The target was the quinol monooxygenase YgiN from Streptomycetaceae.

Target sequence: MPLTVVARFEAGPGQEDRLRTELEAMIEPSVDEPGCLAYELYVDPNRPGRMAVVEEWTCRPAFERHAAGAYRRRVADLLAGPVTVQYLTES

Starting antibody Fv, numbered sequentially along each chain: VH: QVQLQQWGAGLLKPSETLSLTCAVYGGSLGGDWWSWIRQPPGKGLEWIGEIHVDGTANYNPSLKSRVTMSVDTSKNQFSLKVSSVTAADTAVYFCARRSSLYFHFDVWGKGTTVTVSS VL: QSVLTQPPSASGTPGQRVSISCSGSSSNIELSFVWWYQQLPGTAPKLLIFDDDERPSGVPDRFSGSKSGTSASLAISGLRSEDEADYYCAASDDSLNAVVFGTGTKVTVL

This is the structural model for those sequences.
């Protein structure tokens, strides 16, 4: 079942540029992952350590595999706290 | 460390509504999935459902018509209701956190025994 | 709905290796990470394996997980009396939009 999520990131102190670089570098590989339909990075212009990725996946397992690789392993050490995931539901 | 404390009525008559509450300590409700799992005496684990603070809920299809979950952010609690209970609903009921990053159940309540009289 | 199928029991003597199979489908085990839980009598389940084959901190390396296709396996090497418990596999099922548990395996140490 298709899934849309917003993943929100807060950089640890002094990690803003590194986090942004890592998240930007993930765009192309993430778009090529099986089940990825959309993968868009947004940076808060007033708070550059705050970023969001708007994602669309063909199924929840596809998102879960992506999150385990990208968010848990690749960027976790750069964050002030855990990635916050918001699941977008249709009414 | 996140801890879960659960409570609710343990003895019900057939056709009543089961109602259980789980309080979250040492963390917030945000970001994760808050789950209920039950275990009938001498039997295996059965996932009942999960709820996210944004109101999204997923229920076991075999129970969906009778199950409602809710979140109370002001009390940092989540709840389970099962309507029209029968003896088949007799079980230990666990609340649990399903991590939004790891997707497994990483924190469990101690369980509440619910008995539906015959 | 669908459950993951496990043998109802397994046994061994101290020091032996016991394996527990978990049989699922293309909508659950094949697509999703498999988790294993240990449940001691009268207690809540405890996470033993996640991500098919990873151990959380504090779980001895004599517990190992594997997955191939629609099946998963938990192995307990160097069996000890404290390993006597019920064991459950679990995974997400995409067709049901649900978590499914295995039928459970009681491990007995002889």

Nothing here was measured in an experiment: every structure and every effect on binding came from a computational prediction.

The first variant changed F to V at position L:33 (H: and L: mark the antibody's heavy and light chains, and target residues have no prefix). The phenylalanine had rested against R65 and A68. Predicted binding was about the same, so the starting design remained the parent. Valine only grazed the target, but new hydrogen bonds elsewhere may have offset the loss of the ring.

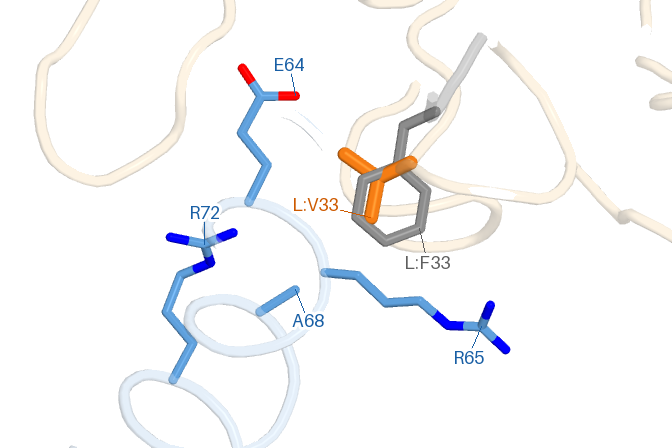
F to V at position L:33, with the old side chain in gray, the new one in orange, and target residues E64, R65, A68 and R72 in blue. Only one of the repeated predictions is pictured each time, with dashes for its possible hydrogen bonds; only those that persist from model to model count as bonds in the text.

The next variant paired S to I at position L:92 with D to L at position L:94. The serine had brushed E64, while the aspartate lay against C59 and P61. Together the mutations were predicted to impair binding severely. The antibody could not be placed reliably on the target, leaving no contacts to explain the loss.

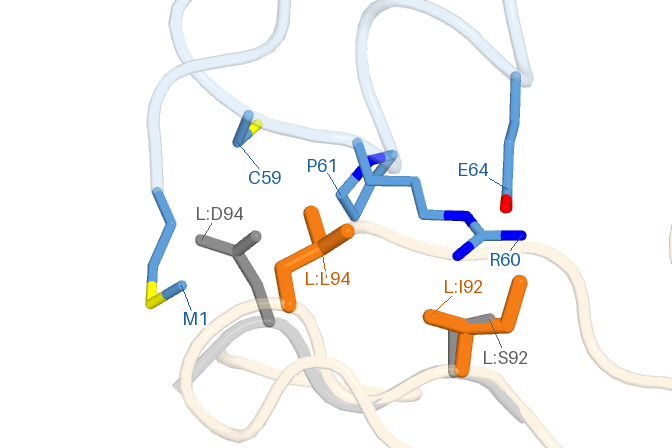
S to I at position L:92 and D to L at position L:94, overlaid on the parent's pose near C59, P61 and E64.

N to D at position H:58 was then combined with S to K at position L:92, replacing residues that lightly touched R60 and E64, respectively. This pair was predicted to diminish binding greatly, again without a dependable pose. Each new charge was opposite to that of its target neighbor, so apparent charge matching was a poor guide here.

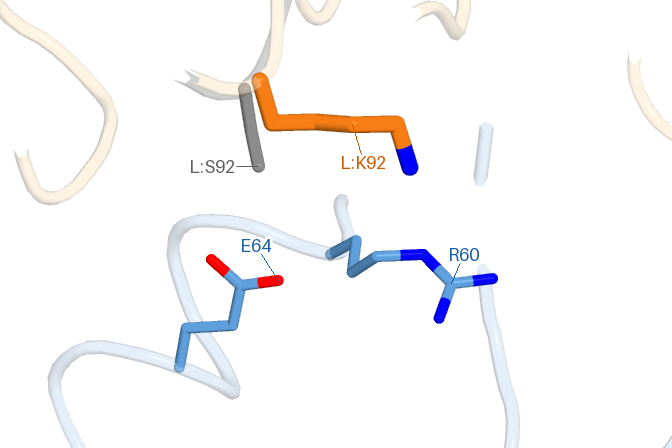
S to K at position L:92, shown with R60 and E64.

F to N at position H:103 replaced a ring that lay against F63, E64 and A67 on a target helix. The mutation was predicted to leave binding essentially unchanged. Asparagine kept only the E64 contact, while H:S100 settled against V85 and H:L101 against R72, suggesting that the rest of the loop could compensate.

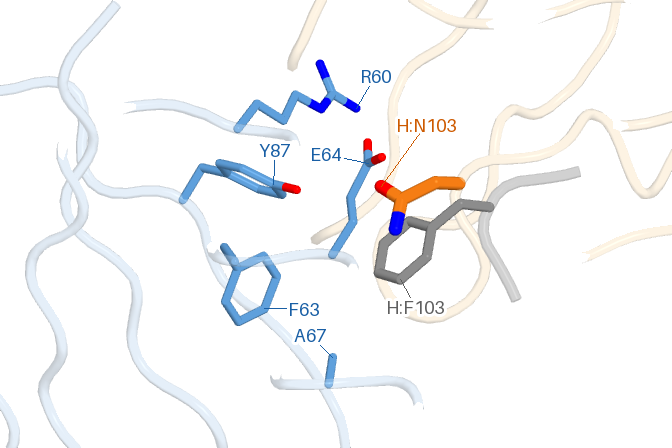
F to N at position H:103, shown with F63, E64 and A67.

Another variant joined G to N at position H:31 with N to F at position H:58. The glycine had made no consistent contact, and the asparagine had just reached R60. The combination was predicted to improve binding and became the parent. H:N31 hydrogen-bonded to the backbone of V83 and V85 and touched T84, while H:F58 packed against R60. An amide suits exposed backbone, and an aromatic ring suits arginine's flat, charged end, so either mutation could have helped.

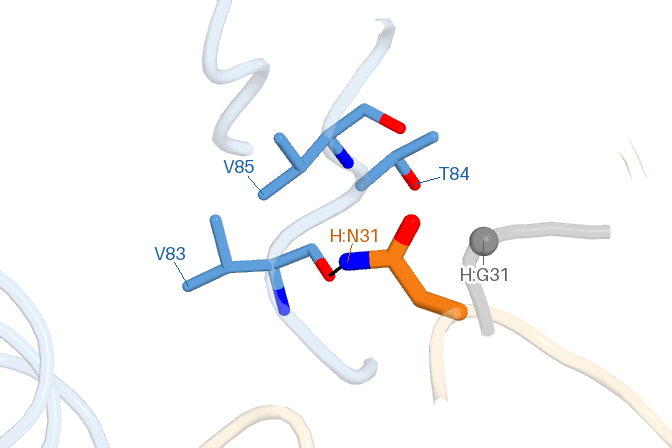
G to N at position H:31, shown with V83, T84 and V85.

On this parent, S to N at position L:32 lengthened a side chain that had only skimmed P61 and R65. The mutation was predicted to boost binding and was carried forward. Asparagine formed a hydrogen bond to R65, L:D94 gained a salt bridge to the same arginine, and L:N97 bonded to the R60 backbone. Although H:N31 lost some contacts, the new amide probably helped hold R65 between two polar partners.

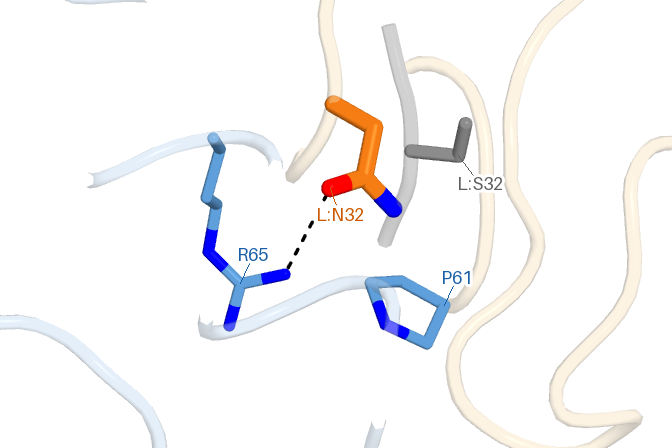
S to N at position L:32, shown with P61 and R65.

Next, N to G at position H:31 and N to S at position L:32 restored two starting residues. The asparagines had hydrogen-bonded to the V83 backbone and to R65, respectively. The reversal was predicted to diminish binding sharply. Both bonds disappeared, along with the L:D94 salt bridge and the L:N97 bond. A loss this large suggested that both asparagines mattered, although H:N31 was never changed alone.

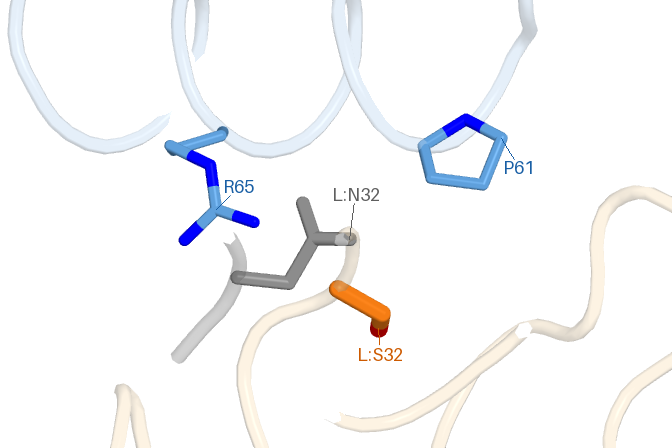
N to S at position L:32, shown with P61 and R65.

S to F at position H:100 put a large ring where serine had had no lasting target contact. This was predicted to improve binding, and the variant became the parent. The ring packed against F63 and V85, and H:N31 regained its contacts with T84 and V85. Covering this hydrophobic patch between helix and strand likely outweighed the hydrogen bonds lost elsewhere.

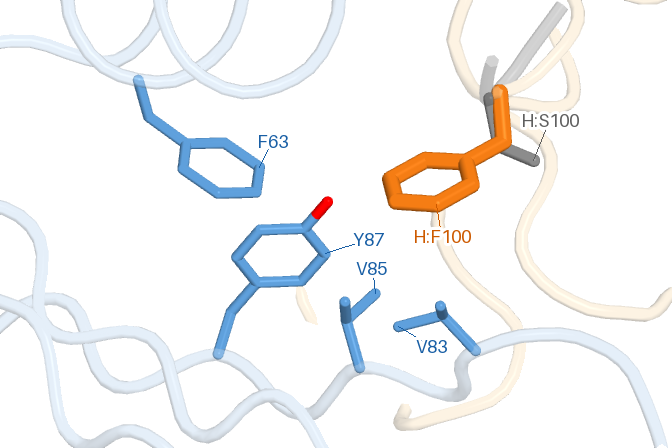
S to F at position H:100, shown with F63, V83, V85 and Y87.

D to F at position L:94 replaced the aspartate that lay against C59 and P61 and paired with R65. On its own, this mutation was predicted to impair binding severely. Phenylalanine kept the packing and reached A62, but the salt bridge vanished, as did the bond from L:N32 to R65. Extra hydrophobic contact apparently could not replace these polar interactions.

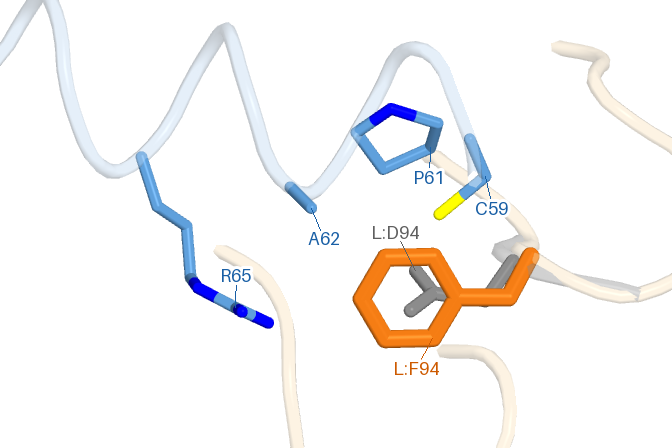
D to F at position L:94, shown with C59, P61, A62 and R65.

F to K at position H:103 came with D to Q at position L:94. In the parent, the ring touched E64, A67 and A68, and the aspartate engaged C59, P61 and R65. The pair was predicted to diminish binding greatly. Lysine retained only the E64 contact, and glutamine kept the packing without the salt bridge. The missing negative charge was a plausible cause, though the lysine may also have contributed.

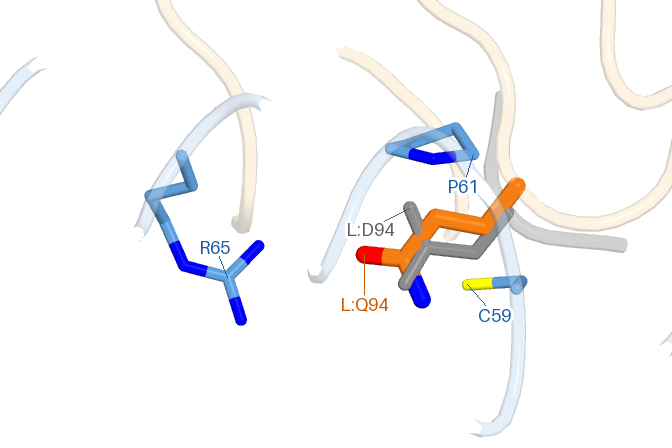
D to Q at position L:94, shown with C59, P61 and R65.

The following variant combined D to L at position H:54 with N to Q at position L:32. The old residues had hydrogen-bonded to the Y87 backbone and to R65, respectively. These mutations were predicted to impair binding. Leucine lay against Q86 and glutamine against R65, neither keeping its hydrogen bond, although H:T56 picked up one to the Y87 backbone. Trading a well-placed polar contact for simple packing may have been costly at either site.

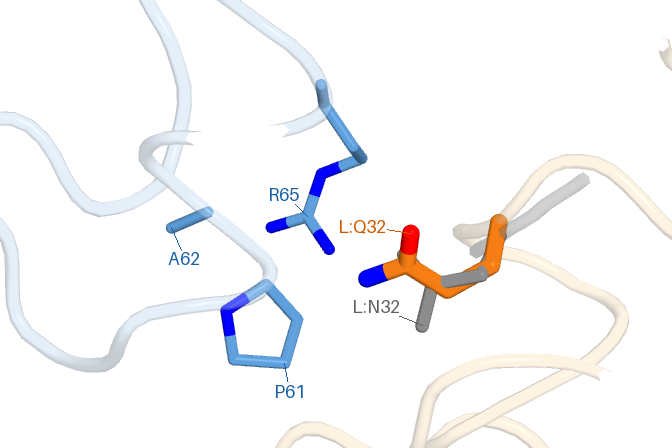
N to Q at position L:32, shown with P61, A62 and R65.

F to G at position H:103 removed the side chain that touched E64, A67 and A68. Predicted binding hardly moved, and the parent was retained. Glycine made no persistent contact, while H:F100 extended its packing to A67. As with the earlier asparagine, the ring at H:103 seemed dispensable despite its place in the interface.

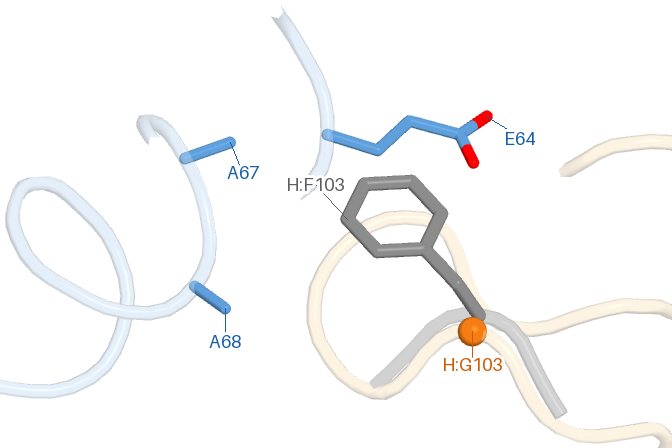
F to G at position H:103, shown with E64, A67 and A68.

F to M at position H:100 was paired with D to G at position L:51. The phenylalanine had covered F63 and V85, and the aspartate had formed a salt bridge with R72. This variant was predicted to diminish binding. Methionine reached only V85, and glycine offered R72 no partner. Reduced hydrophobic coverage, the lost charge pair or both could have been responsible.

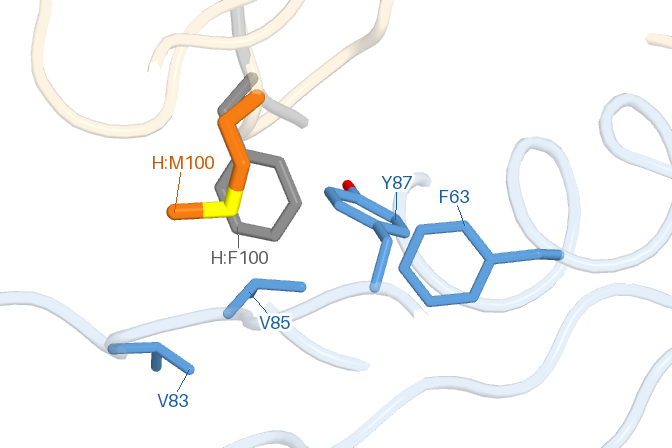
F to M at position H:100, shown with F63, V83, V85 and Y87.

T to V at position H:56 exchanged a hydroxyl for a methyl group in a residue resting on Y87. Binding was predicted to stay about level, so the parent was kept. Valine made the same contact, suggesting that shape mattered more here than the hydroxyl.

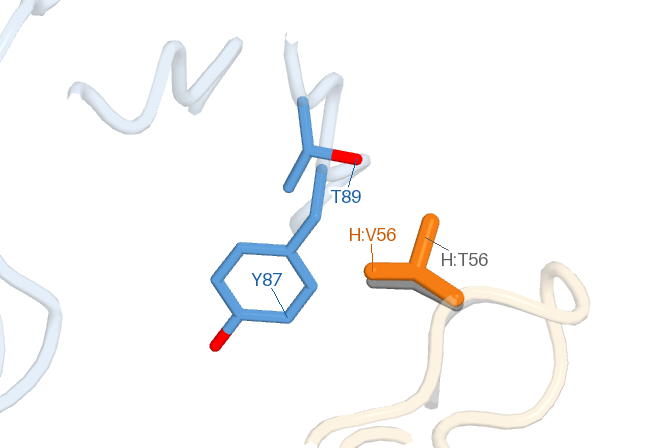
T to V at position H:56, shown with Y87 and T89.

Y to D at position H:102 was tried with F to Y at position L:33. The tyrosine had packed against R72, while the phenylalanine now only grazed A68 and R72. The two mutations were predicted to impair binding. Aspartate formed a salt bridge with R72, and the new tyrosine brushed R73. Since L:D51 already paired with R72, a second acid may have been worth less than a ring, but neither mutation was tested alone.

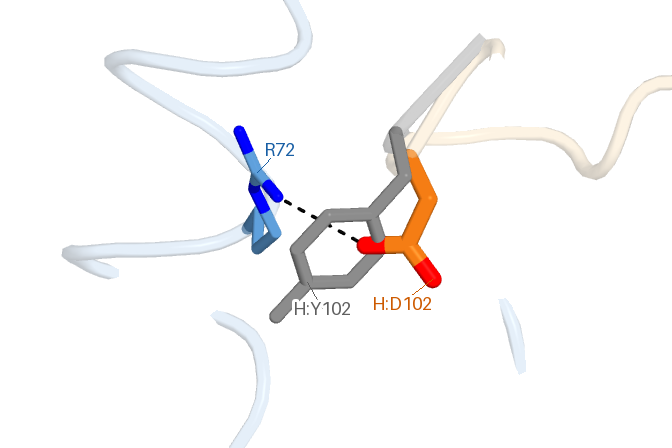
Y to D at position H:102, shown with R72.

The best design overall carried G to N at position H:31, N to F at position H:58, S to F at position H:100 and S to N at position L:32. Together these were predicted to boost binding greatly over the start, with a confidently modelled interface.

Final sequence: VH: QVQLQQWGAGLLKPSETLSLTCAVYGGSLGNDWWSWIRQPPGKGLEWIGEIHVDGTAFYNPSLKSRVTMSVDTSKNQFSLKVSSVTAADTAVYFCARRSFLYFHFDVWGKGTTVTVSS VL: QSVLTQPPSASGTPGQRVSISCSGSSSNIELNFVWWYQQLPGTAPKLLIFDDDERPSGVPDRFSGSKSGTSASLAISGLRSEDEADYYCAASDDSLNAVVFGTGTKVTVL

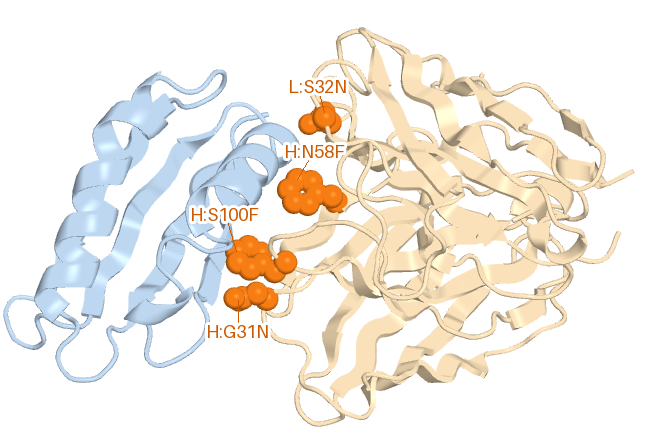
The whole final complex, with the target in pale blue, the antibody in pale orange and the side chains that differ from the start as orange spheres.

The predictions most clearly favored an aromatic ring at H:100 to cover F63 and V85, and asparagine at L:32 with aspartate at L:94 to hold R65. Paired mutations gave less direct support for short polar side chains at H:31 and H:54 along the backbone from V83 to Y87, aromatic rings at H:58 and H:102 against R60 and R72, and an acid at L:51 beside R72. H:W33, H:E50, H:H52 and H:R98 lined the surface formed by R60, E64 and Y87, but were never varied. L:33 and H:103 tolerated smaller uncharged residues, and H:56 accepted valine. The predictions argued against giving up the polar contacts to R65 for packing. They also disfavored every variant that replaced L:D94 or enlarged L:S92, although the latter was only changed alongside another mutation.